Minibinder design against a four helix bundle protein

The binder covers a helical patch of a four helix bundle protein from Waterburya agarophytonicola KI4. Aromatic and leucine side chains form much of this surface, with acidic residues and lysines around them.

Target sequence: MSQTNQKYKTFEDLQVWQEAIALAEKIYQITSQSEELSRDRSLVDQLRRASVSVSANISEGFERQRHSKKEYLRFLSIAKGSAGEVRSLLTVAHAVGHIDFETFWLLKFNALDISKMLGYQMKCLEKLIIETEKKNKNTSLRYFSRNRSSSKTHHTNQPKLLVNTS

Starting binder: MNQDQADRLYNALKLFLRYIGDPDSPAGRTIQQIMGLVRRIQADPGSAEENLREIRRLVKKLKKEVDQAPADSKMFVAWLARVV

The binder has 84 residues, so every residue numbered above 100 here belongs to the target. Initially, the binder's helix 1 lays Leu15 and Tyr19 against the patch and makes salt bridges from Arg8 to Glu102 and Arg18 to Asp113. Helix 4 contributes Met75, Phe76, Trp79 and a salt bridge from Asp72 to Lys108. All structures and effects below are computed predictions, and none has been confirmed by experiment. Each mutant is compared with the parent sequence, the best design up to that point.

The first mutant changes Phe16 to His on helix 1, where the phenylalanine only grazes the target's Trp105. Computed binding is essentially unchanged, and the parent sequence stays. The histidine rests against Trp105, but exchanging one flat ring for another seems to add little.

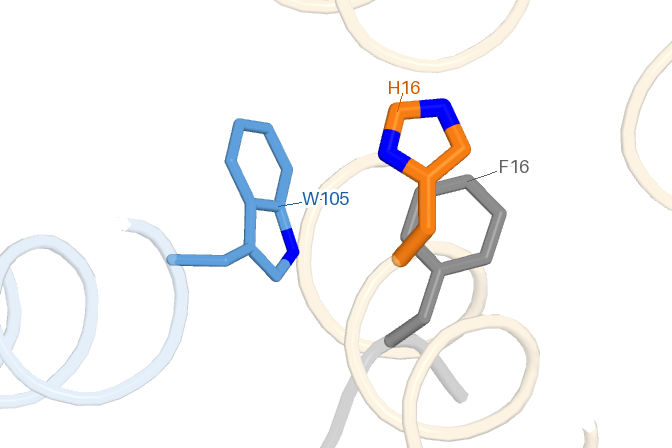
Phe16 to His beside Trp105, with the old side chain gray, the new one orange and target residues blue. Throughout, dashed lines are the polar contacts of just the one model drawn; the description keeps to bonds found in a majority of the models.

Ala12 to Phe alters a helix 1 residue that has no steady contact with the target. This is predicted to stabilize the complex, and the mutant becomes the parent sequence. The new ring reaches Glu102, Trp105 and Leu106, probably covering surface that a methyl group leaves exposed. Arg8 stops lying against Glu102 but keeps its salt bridge.

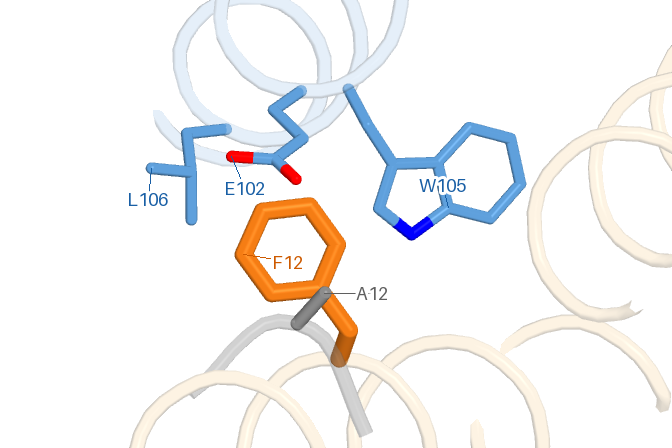
Ala12 to Phe, with the target's Glu102, Trp105 and Leu106.

Phe16 to Leu comes with Val83 to Ala. In the current parent sequence Phe16 leans on Trp105, while Val83, on helix 4, is clear of the target. The result is a predicted loss. Neither new residue holds a contact, and Phe12 slips off Leu106. Position 16 may need a ring to reach Trp105, although the two mutations are not separated.

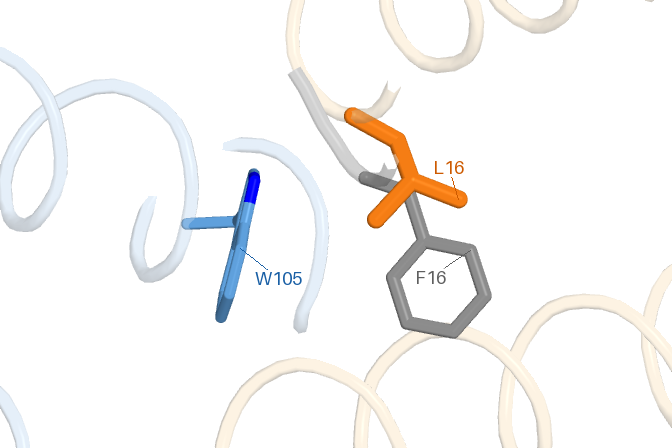
Phe16 to Leu, with the target's Trp105.

Arg8 to Ala, Arg18 to Tyr and Asp72 to Glu together alter the salt bridges to Glu102, Asp113 and Lys108, respectively. Arg18 also touches Phe109. Computed binding goes down sharply, and the binder can no longer be placed reliably. Removing both positive charges that face the target's acidic residues is a plausible cause, but no single mutation can be blamed.

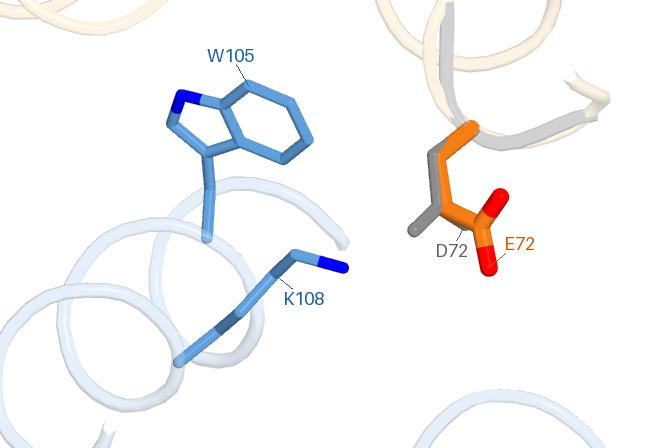
Asp72 to Glu near the target's Trp105 and Lys108, with the mutant laid onto the earlier design's pose.

Another mutant pairs Arg18 to Tyr with Val83 to Arg, replacing the partner of Asp113 and Phe109 along with a valine outside the interface. It ranks worse. Tyr18 finds no lasting contact, while Arg83 forms a salt bridge with Glu102. The new ion pair apparently does not make up for what Arg18 provides.

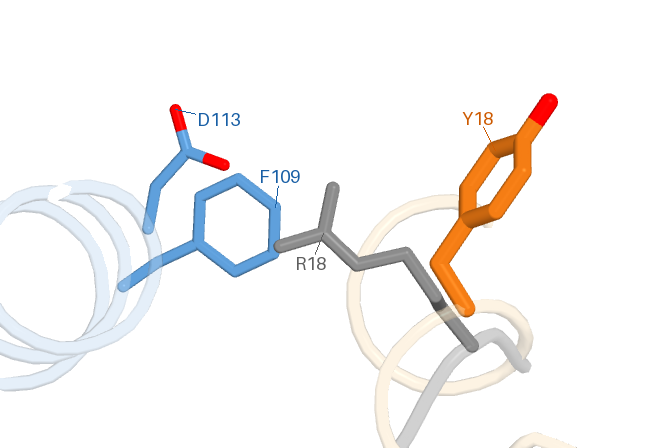
Arg18 to Tyr, with the target's Phe109 and Asp113.

Phe76 to Trp enlarges a helix 4 ring that sits against Phe101 and Trp105. The predicted effect is strongly negative, and the modelled binding mode becomes uncertain. There are no dependable new contacts to inspect, but the indole may be too bulky for this space.

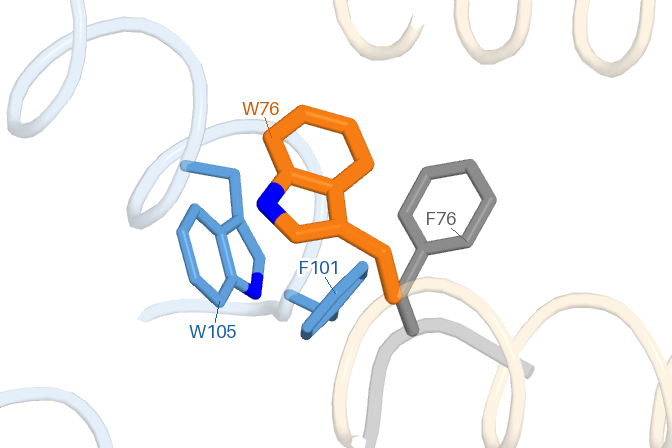
Phe76 to Trp, with the target's Phe101 and Trp105.

Phe16 to Leu is combined with Arg18 to Lys, changing a contact with Trp105 and the residue that meets Phe109 and Asp113. The pair is predicted to destabilize the complex. Leu16 again loses Trp105, and Lys18 only brushes Asp113. Arginine's reach and broad guanidinium group may matter beyond its charge, though Leu16 could account for the loss by itself.

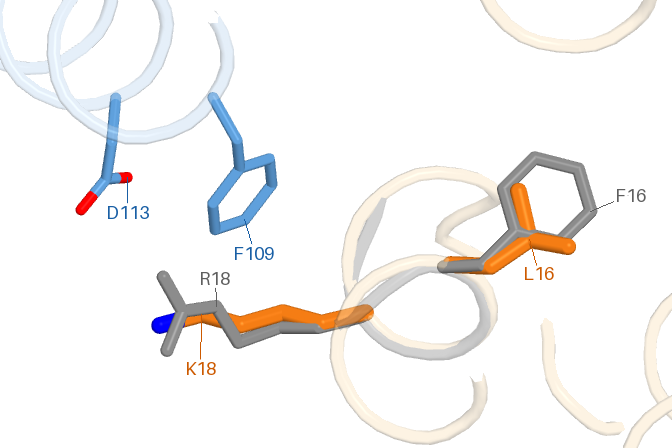
Arg18 to Lys and Phe16 to Leu, with the target's Phe109 and Asp113 and the old binder laid onto the new pose.

Asp72 to Thr and Val83 to Thr replace the partner of Lys108 and the noncontacting valine. The mutant ranks about level with the parent sequence, which is retained. Thr72 lightly touches Trp105 and Thr83 stays away from the target. The salt bridge to Lys108 therefore looks dispensable, as exposed ion pairs often are.

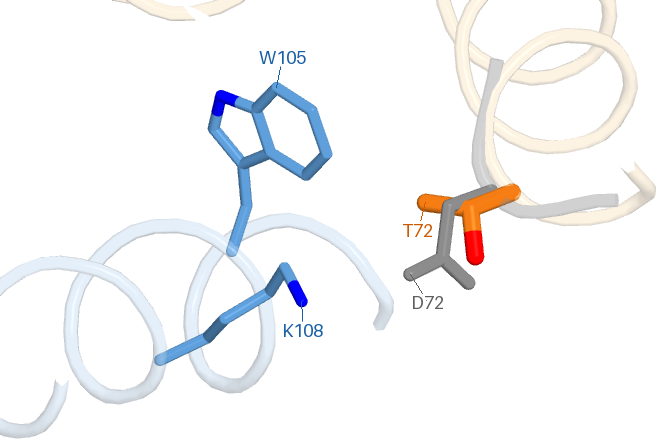
Asp72 to Thr, with the target's Trp105 and Lys108.

Phe76 to Leu, made with Val83 to Leu, changes the ring against Phe101 and Trp105 and the same outlying valine. Computed binding goes down. Leu76 keeps both neighbors and Leu83 gains none, while Phe12 loses Glu102 and Leu106. Taken with the tryptophan mutant, this suggests that phenylalanine has the size and shape to suit position 76, though Leu83 may contribute.

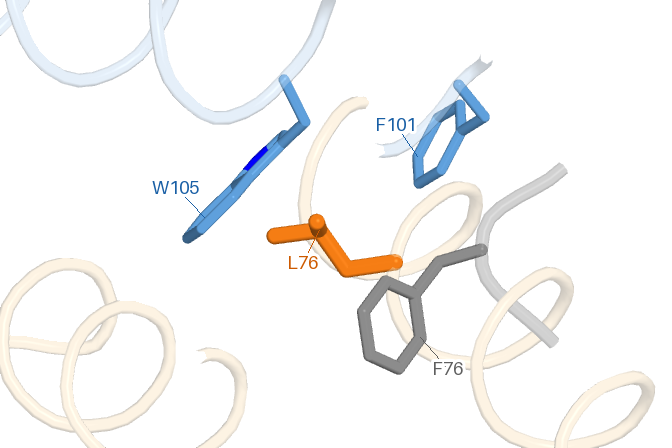
Phe76 to Leu, with the target's Phe101 and Trp105.

Phe16 to Trp, Tyr19 to Phe and Asp72 to Glu change residues that touch Trp105, Phe109 and Lys108, respectively. Together they give a predicted gain, and all are carried into the new parent sequence. Trp16 spans Phe101, Trp105 and Phe109, while Phe19 meets Phe109, Leu112 and Asp113. Glu72 lies against Trp105 instead of pairing with Lys108. Phe12 also reaches Phe101 and Phe109, and Ile20 picks up Trp105 as Phe76 leaves it. Broader burial of the target's aromatic rings is a likely reason, with the credit unresolved among the mutations.

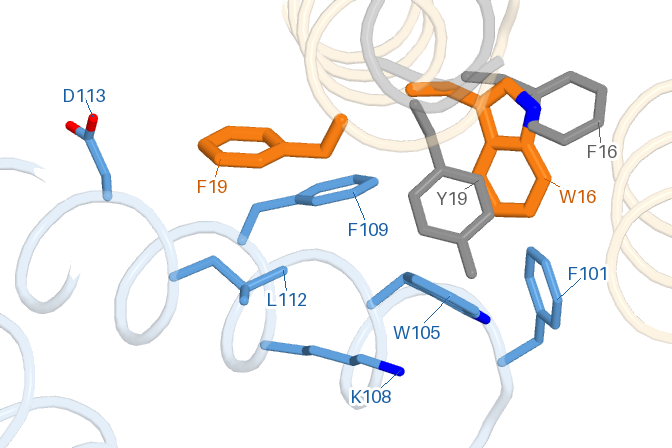
Tyr19 to Phe and Phe16 to Trp, with the target's Phe101, Trp105, Lys108, Phe109, Leu112 and Asp113.

Gln42 to Arg, Arg57 to Glu and Ser73 to Ile fall on helices 2, 3 and 4, at positions with no steady target contact. The mutant ranks far worse. The new residues also stay out of the interface, yet Met75 loses Phe101 and Trp79 loses Glu102. Glu72 pairs with Lys108, and Arg18 moves away from the like-charged Lys116. An indirect shift of helix 4 is possible, but the contacts do not identify a cause.

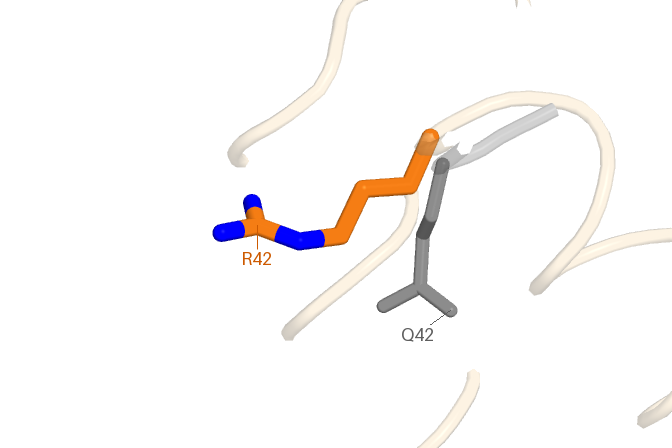
Gln42 to Arg, with the old binder laid onto the new pose and no target residue near enough to draw.

Met1 to Val changes the binder's N-terminal residue, which is off the interface. A large predicted loss follows. Val1 makes no contact either, but Phe12 leaves Phe101 and Phe109, and Trp16 leaves Phe109. Meanwhile Glu72 bridges to Lys108 and Phe76 regains Trp105. Why this mutation rearranges the modelled interface is unclear.

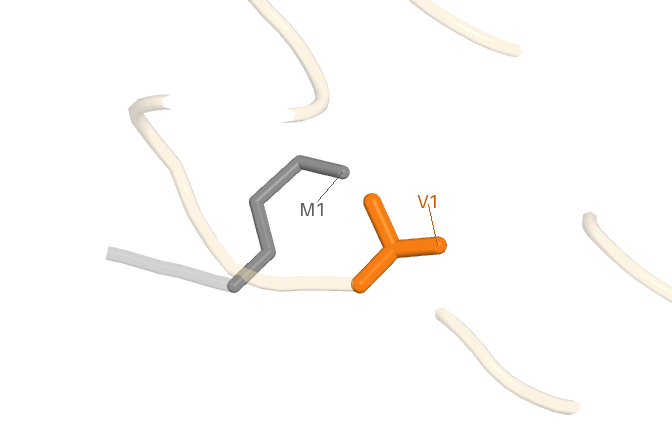
Met1 to Val, with no target residue near enough to draw.

Trp16 to Phe shrinks the ring that spans Phe101, Trp105 and Phe109, and Lys63 to Val changes a noncontacting residue on helix 3. The predicted effect is negative. Phe16 retains only Trp105, and Val63 touches nothing on the target. Phe12 loses Phe101 and Phe109 and Phe19 loses Asp113, while the Glu72 salt bridge and the Phe76 contact with Trp105 return. The larger indole may help seat helix 1, although Val63 cannot be excluded as the cause.

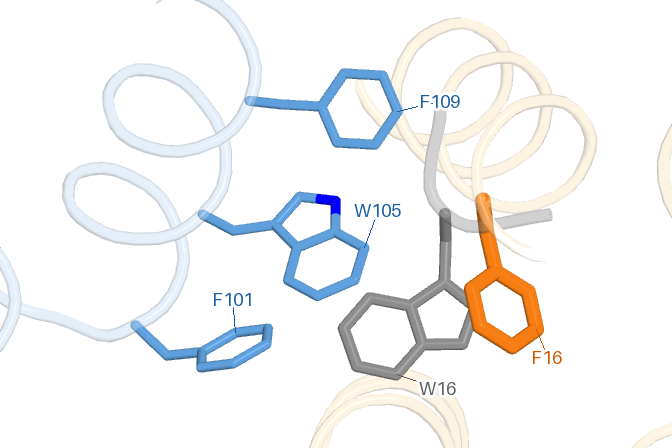
Trp16 to Phe, with the target's Phe101, Trp105 and Phe109.

Leu15 to Gly removes a side chain resting on Phe109, and Glu72 to Gln neutralizes one resting on Trp105. Computed binding goes up, and the parent sequence takes on both mutations. Gly15 has only a faint contact with Phe109, and Gln72 stays on Trp105. Phe76 now reaches Trp105 and Phe109 and Arg8 meets Leu106, while Phe12 gives up Glu102 and Leu106 and Trp16 gives up Trp105. Glycine usually weakens a helix, but here the freed space may let the binder settle differently around Phe109. The neutral amide could also be responsible.

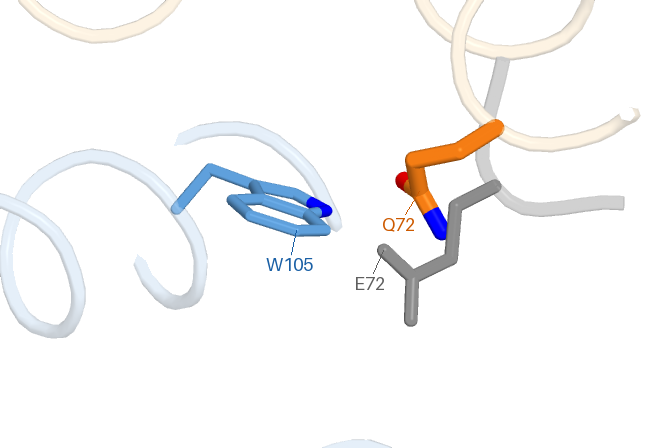
Glu72 to Gln, with the target's Trp105.

Asn11 to Tyr alters a helix 1 residue that just skims Leu106 and Phe109. It is predicted to destabilize the complex greatly. The tyrosine lies against both and hydrogen bonds to Asn110, and Phe12 regains Leu106. However, Arg8 loses Leu106 and Phe76 loses Phe109, so the ring may earn its contacts by displacing more useful ones.

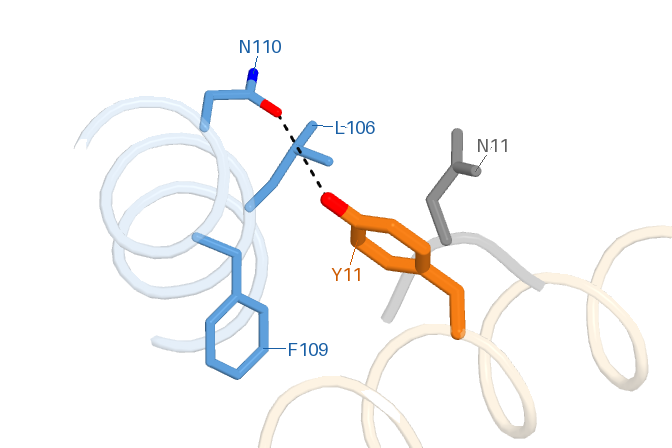
Asn11 to Tyr, with the target's Leu106, Phe109 and Asn110.

Ile20 to Val shortens a helix 1 side chain touching Trp105, alongside Ser73 to Ile outside the interface. This mutant ranks worse. Val20 keeps Trp105 and Ile73 makes no contact. Phe12 regains Glu102 and Leu106 and Trp16 regains Trp105, but Arg8 leaves Leu106 and Phe76 leaves Trp105 and Phe109. Either mutation might be pushing the binder back toward its earlier arrangement.

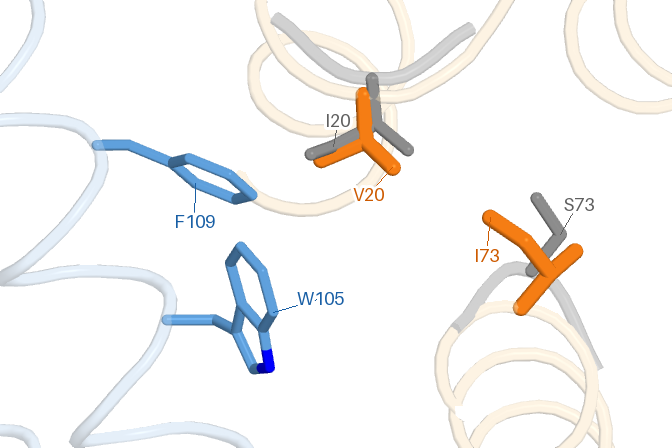
Ile20 to Val and Ser73 to Ile, with the target's Trp105 and Phe109.

Arg8 to Lys is joined by Ala69 to Glu, in a loop, and Ser73 to Ile. Of the old residues, only Arg8 engages the target, at Glu102 and Leu106. Computed binding goes down steeply. Lys8 keeps the salt bridge but loses Leu106, and the other new residues make no contact. Phe12 trades Phe101 for Glu102 and Leu106, Met75 loses Phe101, and Phe76 loses Phe109. Weaker coverage of the aromatic rings may explain the loss. Every mutant containing Ile73 fares badly, but that mutation is never tested alone.

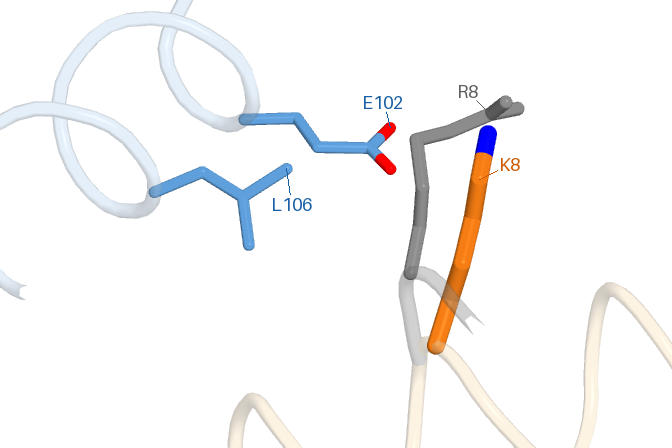
Arg8 to Lys, with the target's Glu102 and Leu106.

The best design overall carries Ala12 to Phe, Leu15 to Gly, Phe16 to Trp, Tyr19 to Phe and Asp72 to Gln. It ranks far better than the starting binder, and its interface is predicted with confidence.

Final binder: MNQDQADRLYNFLKGWLRFIGDPDSPAGRTIQQIMGLVRRIQADPGSAEENLREIRRLVKKLKKEVDQAPAQSKMFVAWLARVV

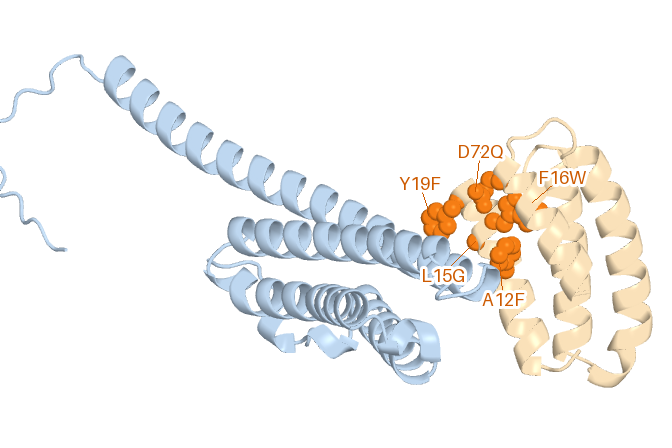
The final complex, with the target pale blue, the binder pale orange and side chains that differ from the start as orange spheres.

The predictions favor a binder that covers the target's Phe101, Trp105 and Phe109 with well-fitted hydrophobic side chains. Phenylalanines at binder positions 12 and 76 lie against this aromatic cluster, and Phe12 is the only gain traced to a single mutation. Phe19 extends the coverage to Leu112, Ile20 and Gln72 flank Trp105, and Met75 and Trp79 meet Phe101. Trp16 and Gly15 arrive in favorable combinations, though neither is a main contact in the final model. At the edges, the predictions favor arginines at 8 and 18 facing Glu102 and Asp113, while a salt bridge to Lys108 appears unnecessary.

They disfavor tryptophan at 76, tyrosine at 11, and combinations that replace either arginine, put leucine at 16 or 76, or put isoleucine at 73. Positions away from the interface also call for care, since even valine at position 1 brings a large predicted loss.